Researcher: The target is the bacterial nucleoside diphosphate kinase regulator: MIKRKIYITEKDKVKLRNLFGKTLGMSNNDLKSMKELLEEIERAEVMTDENIDETVITMNSTFVVEDINTHKEYDYTIVYPEFADSSKNKISILAPVGTALLGYKVGDIVEWSVPAGKRKFRIKEMLYQPEAAVKSLNKVK

The starting binder is a nanobody, numbered sequentially along its chain: QVQLVESGGGLVQVGGSLRLSCVVSGSTISLYDIGWYRQAPGKRREMVADIATLDRTIYAGSVKGRFTISRDNAKKTSYLQMNNVKPEDTGVYYCRLLDLPPYWGQGTQVTVSS

In silico complex, binder last:
């Protein structure tokens, strides 16, 4: 299967490598998903904060995904584990949704295997990207 | 197919204790956020407790110090230990596995009697 190209900032790449170093004692199933994400990160096109496209899902981005079959929409923010809060739809990067979506961009269709089956989703909209917000703030000033 | 089944609800006296269980089938749970929510008649469903990856926990202020959320990843089960229960703890308790889409259980009734 052809793997999709993903985009990542240099800062996120460094932080994610460090995170994986701390979590390698986890179960085999958890390790498989994390190893796949690590391989994607190592193959990812590395961008500066200024050059990353504003529609790319970066750490701390908030976005809308659409289930292709049901057309239901979901808002999620992908965060580092210490900031996870399911009541605010802040999903840890270690969770399957985070691992499946990081580095993709609006318009992409993403699928992954979970124990319950395969899921397909369209990344429909970026609601907040930290990198874009900083650029917008600098432009106003 | 992911399914969540709550159990352990029932009648409990004020000041008493009750332990709820949420068994997840069709998925592992170790990397997911699992939450417990409750809904009293005529009120909105509200968060009670959440357990995230690396077992980070969050509690609603109304239950902090009285309730404890935990999980057993091998049994694919989350627990909500309810101690020193109060009449305002009465409601239907739901567990939620935060995924895409989120999965909900059917709920288990907890009734606190004086």
């Amino acid at each position: 299967m052809i793997k999709r190209k993903i985009y990542i900032t240099e800062k996120d790449k460094v932080k994610l490598r460090n995170l994986f170093g701390k979590t390698l004692g986890m179960s085999n199933n958890d390790l498989k998903s994390m190893k796949e994400l690590l391989e994607e990160i190592e193959r990812a096109e590395v961008m500066t904060d200024e050059n990353i496209d504003e529609t790319v899902i970066t750490m701390n981005s908030t976005f809308v995904v659409e289930d292709i079959n049901t057309h239901k929409e979901y808002d999620y923010t992908i965060v580092y584990p210490e900031f996870a809060d399911s009541s605010k739809n802040k999903i840890s990067i270690l969770a399957p949704v985070g691992t499946a979506l990081l580095g993709y961009k609006v318009g992409d269709i993403v699928e992954w295997s979970v124990p319950a089956g395969k899921r397909k989703f369209r990344i429909k909209e970026m609601l907040y990207q930290p990198e874009a917000a900083v650029k917008s703030l600098n432009k106003v000033k | 197919q992911v399914q969540l089944v709550e159990s352990g609800g029932g009648l409990v006296q004020v000041g008493g204790s009750l332990r709820l269980s949420c068994v997840v089938s069709g998925s592992t749970i170790s990397l997911y956020d699992i939450g417990w929510y409750r809904q009293a008649p005529g009120k909105r469903r509200e968060m009670v407790a959440d357990i995230a990856t690396l077992d980070r926990t969050i509690y609603a202020g109304s239950v902090k110090g009285r309730f404890t959320i935990s999980r057993d990843n091998a049994k694919k089960t989350s627990y909500l230990q309810m101690n020193n229960v109060k009449p305002e703890d009465t409601g239907v308790y739901y567990c939620r596995l935060l995924d895409l889409p989120p999965y909900w259980g059917q709920g288990t009734q907890v009734t606190v009697s004086s």

Modeller: All structures and binding outcomes here are computed, and none has been checked by experiment.

Researcher: Is the p.Thr53Tyr + p.Pro102Leu mutant predicted to bind the target worse?

Modeller: Yes, far worse. In the starting binder, CDR2's Thr53 hydrogen-bonds to target Ser92 and lies against Leu94, while CDR3's Pro102 rests on target Tyr74. The mutant has no reliable placement, so neither the added bulk nor the lost proline rigidity can be singled out.

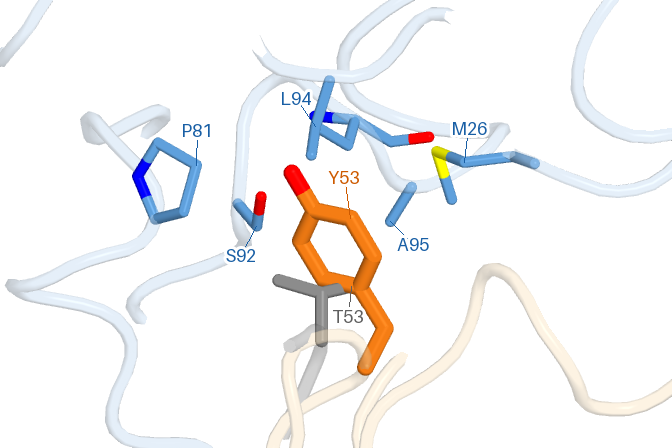
p.Thr53Tyr overlaid on the earlier pose near target Ser92 and Leu94, with the old side chain gray, the new orange and target residues blue. Each close-up shows one of several predicted models, with close polar atoms joined by dashes; the text counts only contacts that most of the models share.

Researcher: Does p.Tyr32Gly + p.Ile58Phe + p.Leu100Phe compromise predicted binding?

Modeller: Yes, severely, and the pose becomes uncertain. The replacements remove CDR1's ring from target Pro96, enlarge CDR2's contact with target Asp85, and put a ring where binder Leu100 nestles among target Val65, Tyr74, Tyr76, Trp112 and Phe121. Any could be responsible.

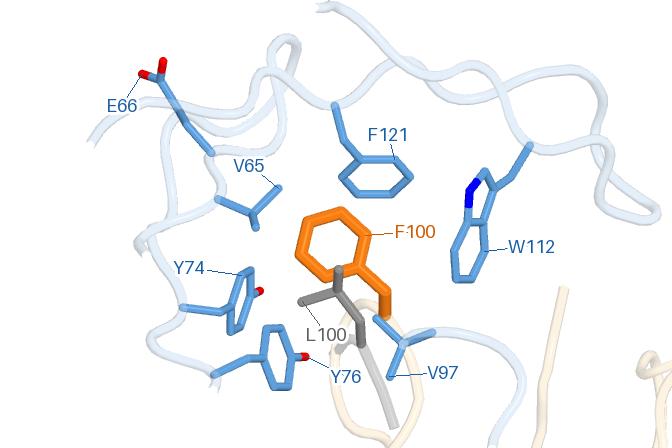
p.Leu100Phe among target Val65, Tyr76, Trp112 and Phe121.

Researcher: How would binding shift with p.Asp33Arg + p.Leu100Arg?

Modeller: It would likely weaken sharply, with no dependable pose. Binder Asp33 only grazes the target loop around Ser86, whereas Leu100 occupies a hydrophobic pocket. Burying a charge there is plausibly costly, though the replacements aren't separated.

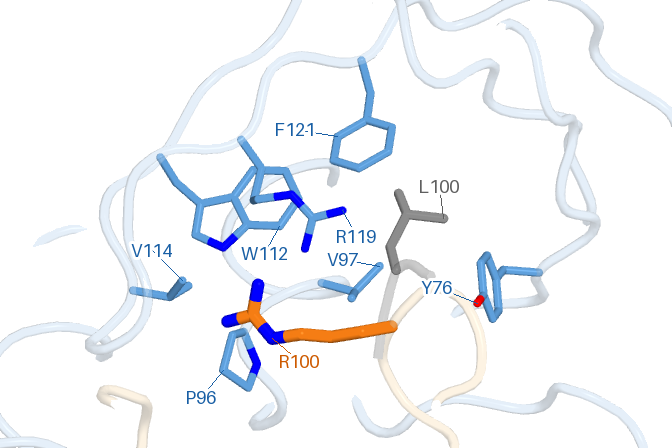
p.Leu100Arg overlaid on the earlier pose near target Tyr76, Trp112 and Phe121.

Researcher: Could p.Leu31Arg + p.Leu54Phe boost binding?

Modeller: Yes, it likely does. In CDR1, Arg31 trades leucine's contacts with target Met26, Asp30 and Leu94 for a hydrogen bond to Ser33 and packing against Pro96. In CDR2, Phe54 covers target Pro81 and Leu94, where leucine only brushed Pro81. Either may help, and this becomes the working design.

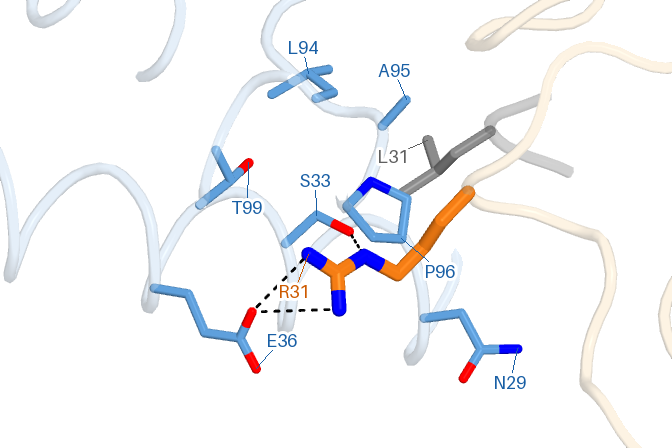
p.Leu31Arg near target Ser33 and Pro96.

Researcher: Might p.Arg56Gln + p.Asp99Trp be expected to bind more poorly?

Modeller: Yes, much more poorly, with no settled pose. Binder Arg56 hydrogen-bonds to the backbone of target Glu82 and Ala84, which shorter, neutral glutamine may not manage. Binder Asp99 bonds through its backbone to target Tyr76 and sits against Trp112, where tryptophan may be too large.

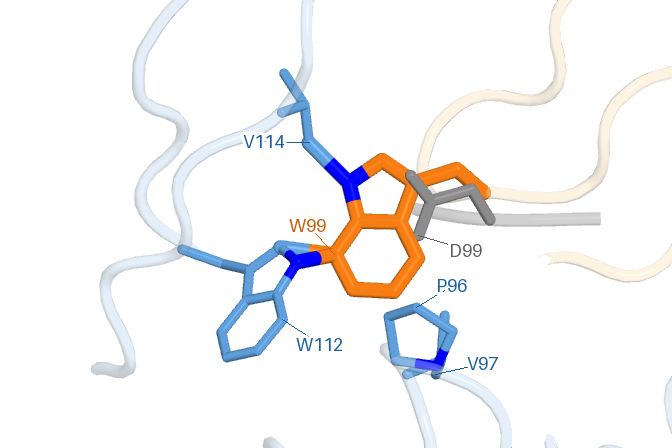
p.Asp99Trp near target Val97 and Trp112.

Researcher: Characterise the predicted outcome of p.Arg31Ala + p.Thr53Ser + p.Arg56Phe.

Modeller: Greatly impaired binding, without a trustworthy pose. Binder Thr53 makes only light contact in the working design, but the arginines hydrogen-bond to target Ser33 and the Glu82 and Ala84 backbone. Alanine and phenylalanine side chains cannot do that, which may explain the loss.

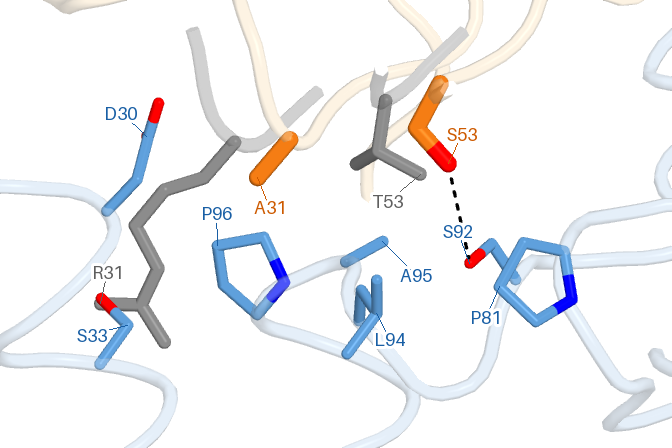
p.Arg31Ala and p.Thr53Ser near target Ser33, Ser92 and Leu94.

Researcher: Is p.Arg31Asn + p.Leu100Trp going to bind worse in the model?

Modeller: Yes, far worse, and it cannot be placed with confidence. Asparagine shortens the binder's reach toward target Ser33 but can still hydrogen-bond. I suspect tryptophan more, since it may overfill the aromatic pocket holding binder Leu100.

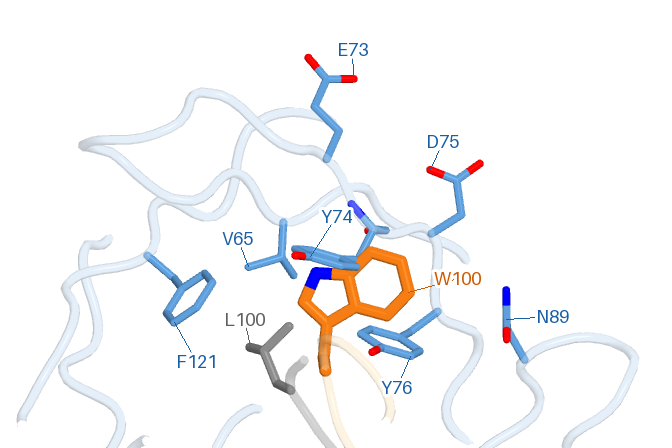
p.Leu100Trp overlaid on the earlier pose near target Tyr74, Tyr76 and Phe121.

Researcher: Does p.Arg31Leu + p.Asp99Gly + p.Pro102His compromise predicted binding relative to the working design?

Modeller: Yes, heavily, leaving the pose unresolved. Leu31 cannot hydrogen-bond to target Ser33, but the starting binder managed with it. Adding glycine and removing the proline against target Tyr74 may loosen CDR3 too much.

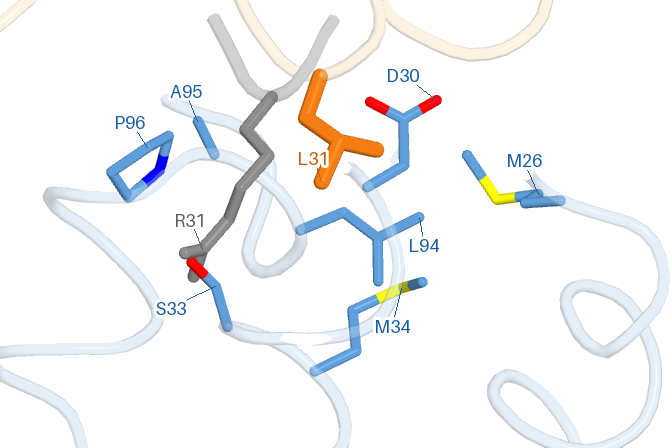
p.Arg31Leu near target Asp30, Ser33 and Leu94.

Researcher: How would binding shift with p.Arg31Gly + p.Asp99Gly?

Modeller: It would likely weaken. Binder Gly31 loses the bond to target Ser33 and only skims Leu94, Ala95 and Pro96. Gly99 keeps the backbone bond to target Tyr76, which needs no side chain, but both it and binder Leu100 lose their packing against target Trp112.

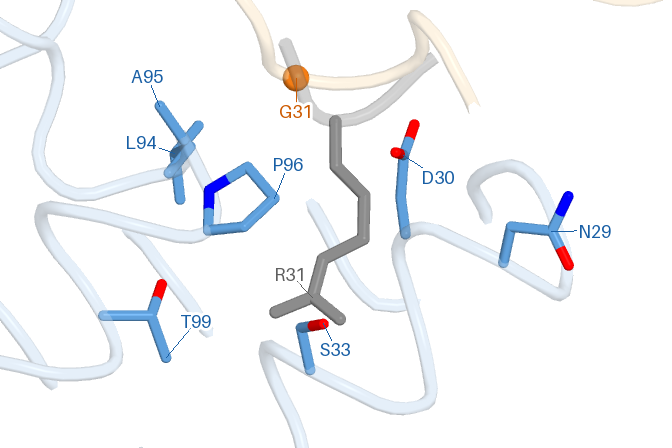
p.Arg31Gly near target Ser33, Leu94 and Pro96.

Researcher: Could p.Ser30Asn + p.Arg31Asn + p.Asp33His boost binding?

Modeller: Yes, a gain is predicted, and this becomes the working design. Binder Asn30 lightly touches target Asn29, and Asn31 hydrogen-bonds to target Asp30 and Ser33. His33 settles against target Ala84, Asp85 and Ser86, which aspartate only grazed, so removing a negative charge near Asp85 may help. Framework Tyr37 gains hydrogen bonds to target Ser86 and Ser87, although binder Arg56 loses its bond to Ala84.

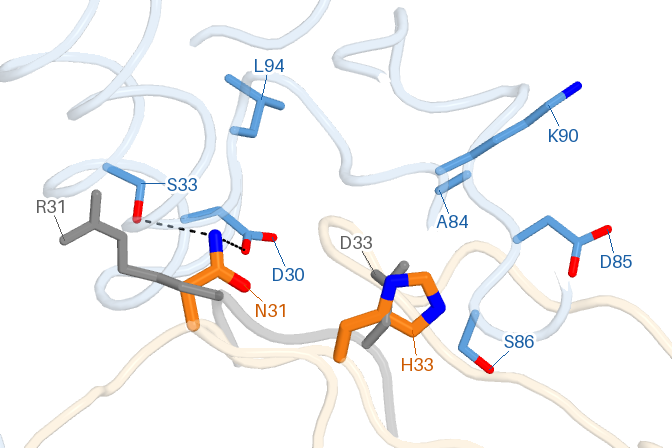
p.Arg31Asn and p.Asp33His near target Asp30, Ser33, Asp85 and Ser86.

Researcher: Might p.Asn31Leu + p.Phe54Leu be expected to bind more poorly?

Modeller: No, it should bind better, and both replacements carry forward. Binder Leu31 gives up asparagine's hydrogen bonds and makes no lasting contact. Leu54, however, fits against target Met26, Asp30, Pro81 and Leu94 and adds a backbone bond to Asp30. Binder Tyr32 reaches target Asn29, and Arg56 regains Ala84. Better seating of these loops may outweigh the lost bonds.

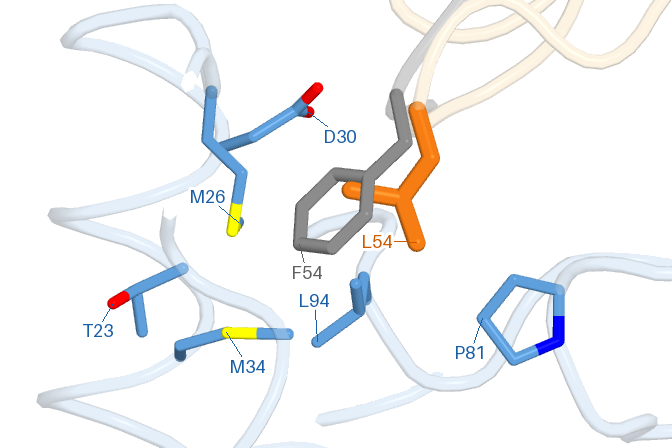
p.Phe54Leu among target Met26, Asp30, Pro81 and Leu94.

Researcher: Characterise the predicted outcome of p.Thr53Tyr + p.Leu54Asn.

Modeller: Impaired binding. Binder Tyr53 swaps the hydrogen bond to target Ser92 for one to Asp30. Polar Asn54 leaves leucine's largely hydrophobic patch, keeping just a faint touch on target Pro81. Binder His33 also loses its hold on target Ala84, Asp85 and Ser86, so the damage appears to spread.

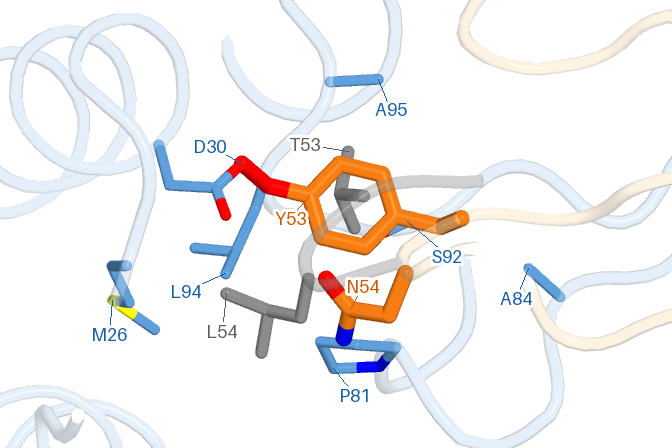
p.Thr53Tyr and p.Leu54Asn near target Asp30, Pro81 and Ser92.

Researcher: Is p.Asp50Gly + p.Pro101Ser + p.Tyr103Leu predicted to bind worse?

Modeller: Yes, far worse, with no credible pose. In CDR2, glycine removes a charge close to target Asp85, but also Asp50's hydrogen bonds to Ser86. In CDR3, serine replaces a rigid proline lying against target Tyr74 and Arg119. Binder Tyr103 hardly reaches target Val114, making it a weaker suspect.

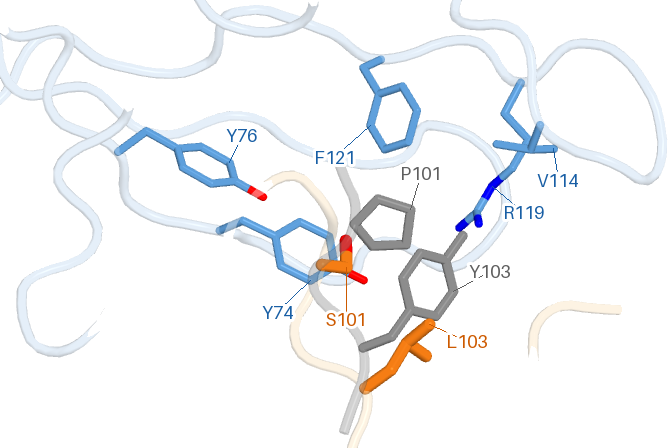
p.Pro101Ser and p.Tyr103Leu overlaid on the earlier pose near target Tyr74, Val114 and Arg119.

Researcher: Does p.Tyr32Phe + p.Leu54Val + p.Pro102Arg compromise predicted binding?

Modeller: Yes, greatly, and the binder shifts. Its Phe32 loses tyrosine's contacts with target Asn29, Ala95 and Pro96, and shorter Val54 retains only Pro81. Arg102 still meets target Tyr74, but binder His33, Tyr37 and Leu98 lose contacts with target Ser86, Ser87 and Asn89 respectively. The shift makes blame hard to assign.

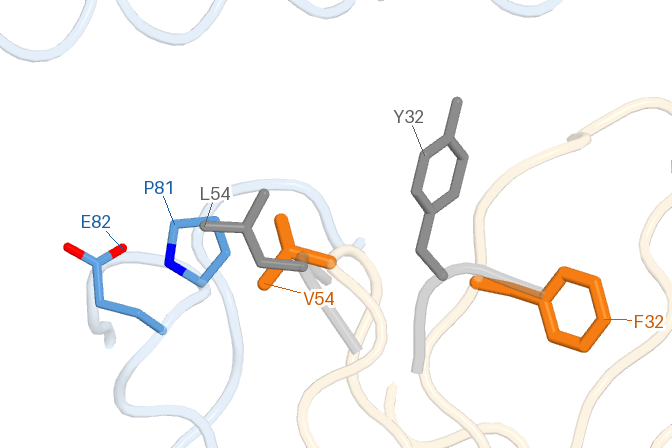
p.Leu54Val and p.Tyr32Phe with target Pro81 and Glu82, the old binder overlaid on the new pose.

Researcher: How would binding shift with p.Tyr32Leu + p.Leu54Phe?

Modeller: It would likely weaken. Binder Leu32 also fails to hold tyrosine's contacts, suggesting that this site suits a long, hydroxyl-tipped ring. Phe54 covers the same target residues as leucine but lacks the backbone bond to Asp30, and binder Thr53 slips off target Ala95.

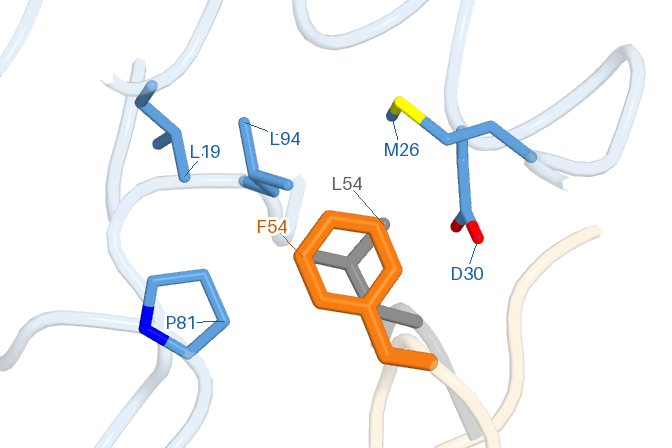
p.Leu54Phe near target Met26, Asp30, Pro81 and Leu94.

Researcher: Could p.Leu54Tyr + p.Arg96Asn boost binding?

Modeller: No, it likely reduces it. Binder Tyr54 keeps target Met26, Pro81 and Leu94 but loses Asp30. In CDR3, Asn96 seems too short for arginine's hydrogen bonds to target Asn89 and the Ser86 backbone. Binder Leu98 loses Asn89 too.

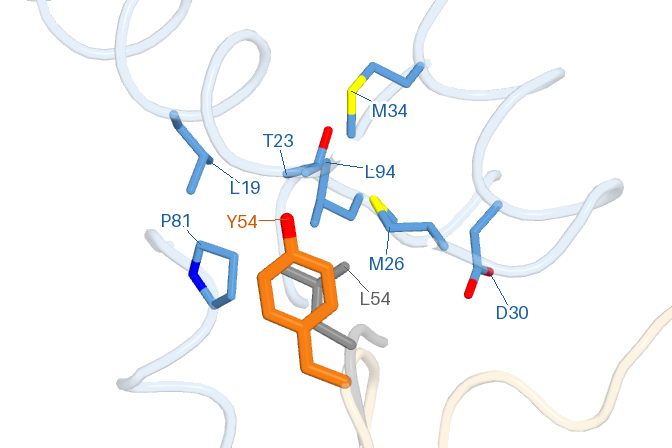
p.Leu54Tyr near target Met26, Pro81 and Leu94.

Researcher: Might p.Leu54Phe + p.Leu100Phe be expected to bind more poorly?

Modeller: Yes, much more poorly, though the contacts explain little. Both rings keep the leucines' packing partners, with Phe54 adding target Met34 and Phe100 adding Tyr74. The binder does lose Leu100's backbone bond to target Trp112, Arg56's bond to Ala84, Thr53's contact with Ala95 and Pro101's with Arg119. Perhaps the extra bulk displaces the loops.

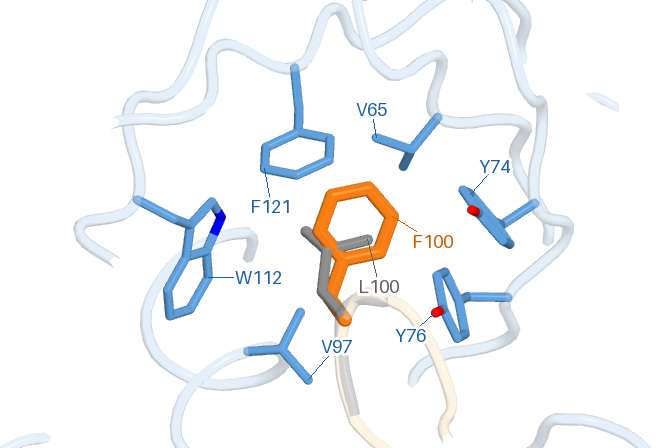
p.Leu100Phe among target Tyr74, Tyr76, Trp112 and Phe121.

Researcher: Characterise the predicted outcome of p.Leu54Phe + p.Leu98Tyr + p.Leu100Asn.

Modeller: Severely impaired binding, with no clear pose. Phe54 has kept a pose in other mutants, which points toward CDR3. There, tyrosine may crowd Leu98's place against target Ser86, Asn89 and Ile91, while asparagine suits the hydrophobic pocket poorly.

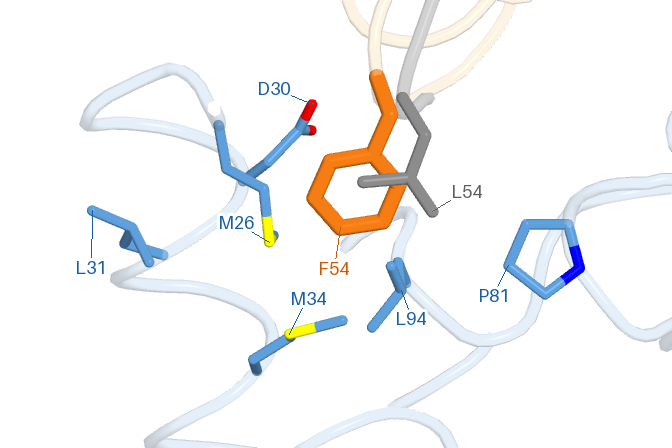
p.Leu54Phe overlaid on the earlier pose near target Met26, Pro81 and Leu94.

Researcher: Which design comes out best overall?

Modeller: The working design reached with p.Asn31Leu + p.Phe54Leu: QVQLVESGGGLVQVGGSLRLSCVVSGSTINLYHIGWYRQAPGKRREMVADIATLDRTIYAGSVKGRFTISRDNAKKTSYLQMNNVKPEDTGVYYCRLLDLPPYWGQGTQVTVSS

It has a confidently modelled interface and is predicted to bind far better than the start. With both leucines restored, it differs only by p.Ser30Asn + p.Asp33His. In it, Asn30 hydrogen-bonds to target Asn29 and His33 to the Ser86 backbone, though their separate contributions are unknown.

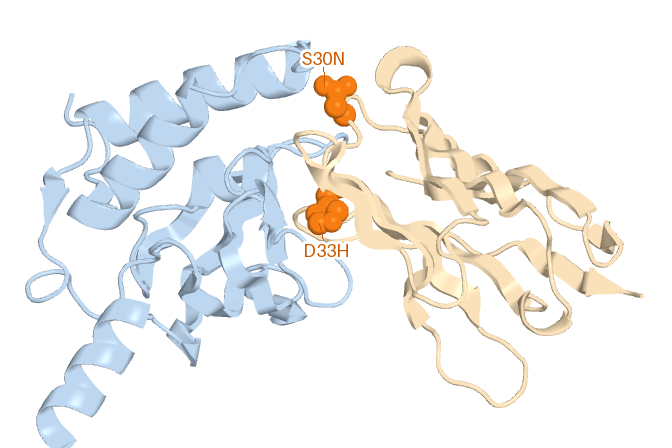
The final complex, with the target pale blue, the binder pale orange and side chains that differ from the start as orange spheres.

Researcher: What does this target want from a binder?

Modeller: The predictions favor hydrogen-bonding partners along the target stretch from Glu82 to Asn89: binder His33, Tyr37, Asp50 and the long side chains of Arg56 and Arg96. They also favor Asn30 at target Asn29, Tyr32 against Pro96 and a compact Thr53 at Ser92.

For hydrophobic packing, they favor binder Leu54 at target Met26, Pro81 and Leu94, Leu98 against Ile91, and Leu100 in the pocket of Val65, Tyr76, Trp112 and Phe121, with Pro101 and Pro102 against Tyr74. Binder position 31 is more accommodating, and 54 can take phenylalanine in some settings.

They argue against charged, polar or aromatic replacements for binder Leu100, small or polar ones for Leu54, and removing Tyr32, the prolines or the arginines at 56 and 96. Every mutant combines replacements, so these single-position preferences remain inferences.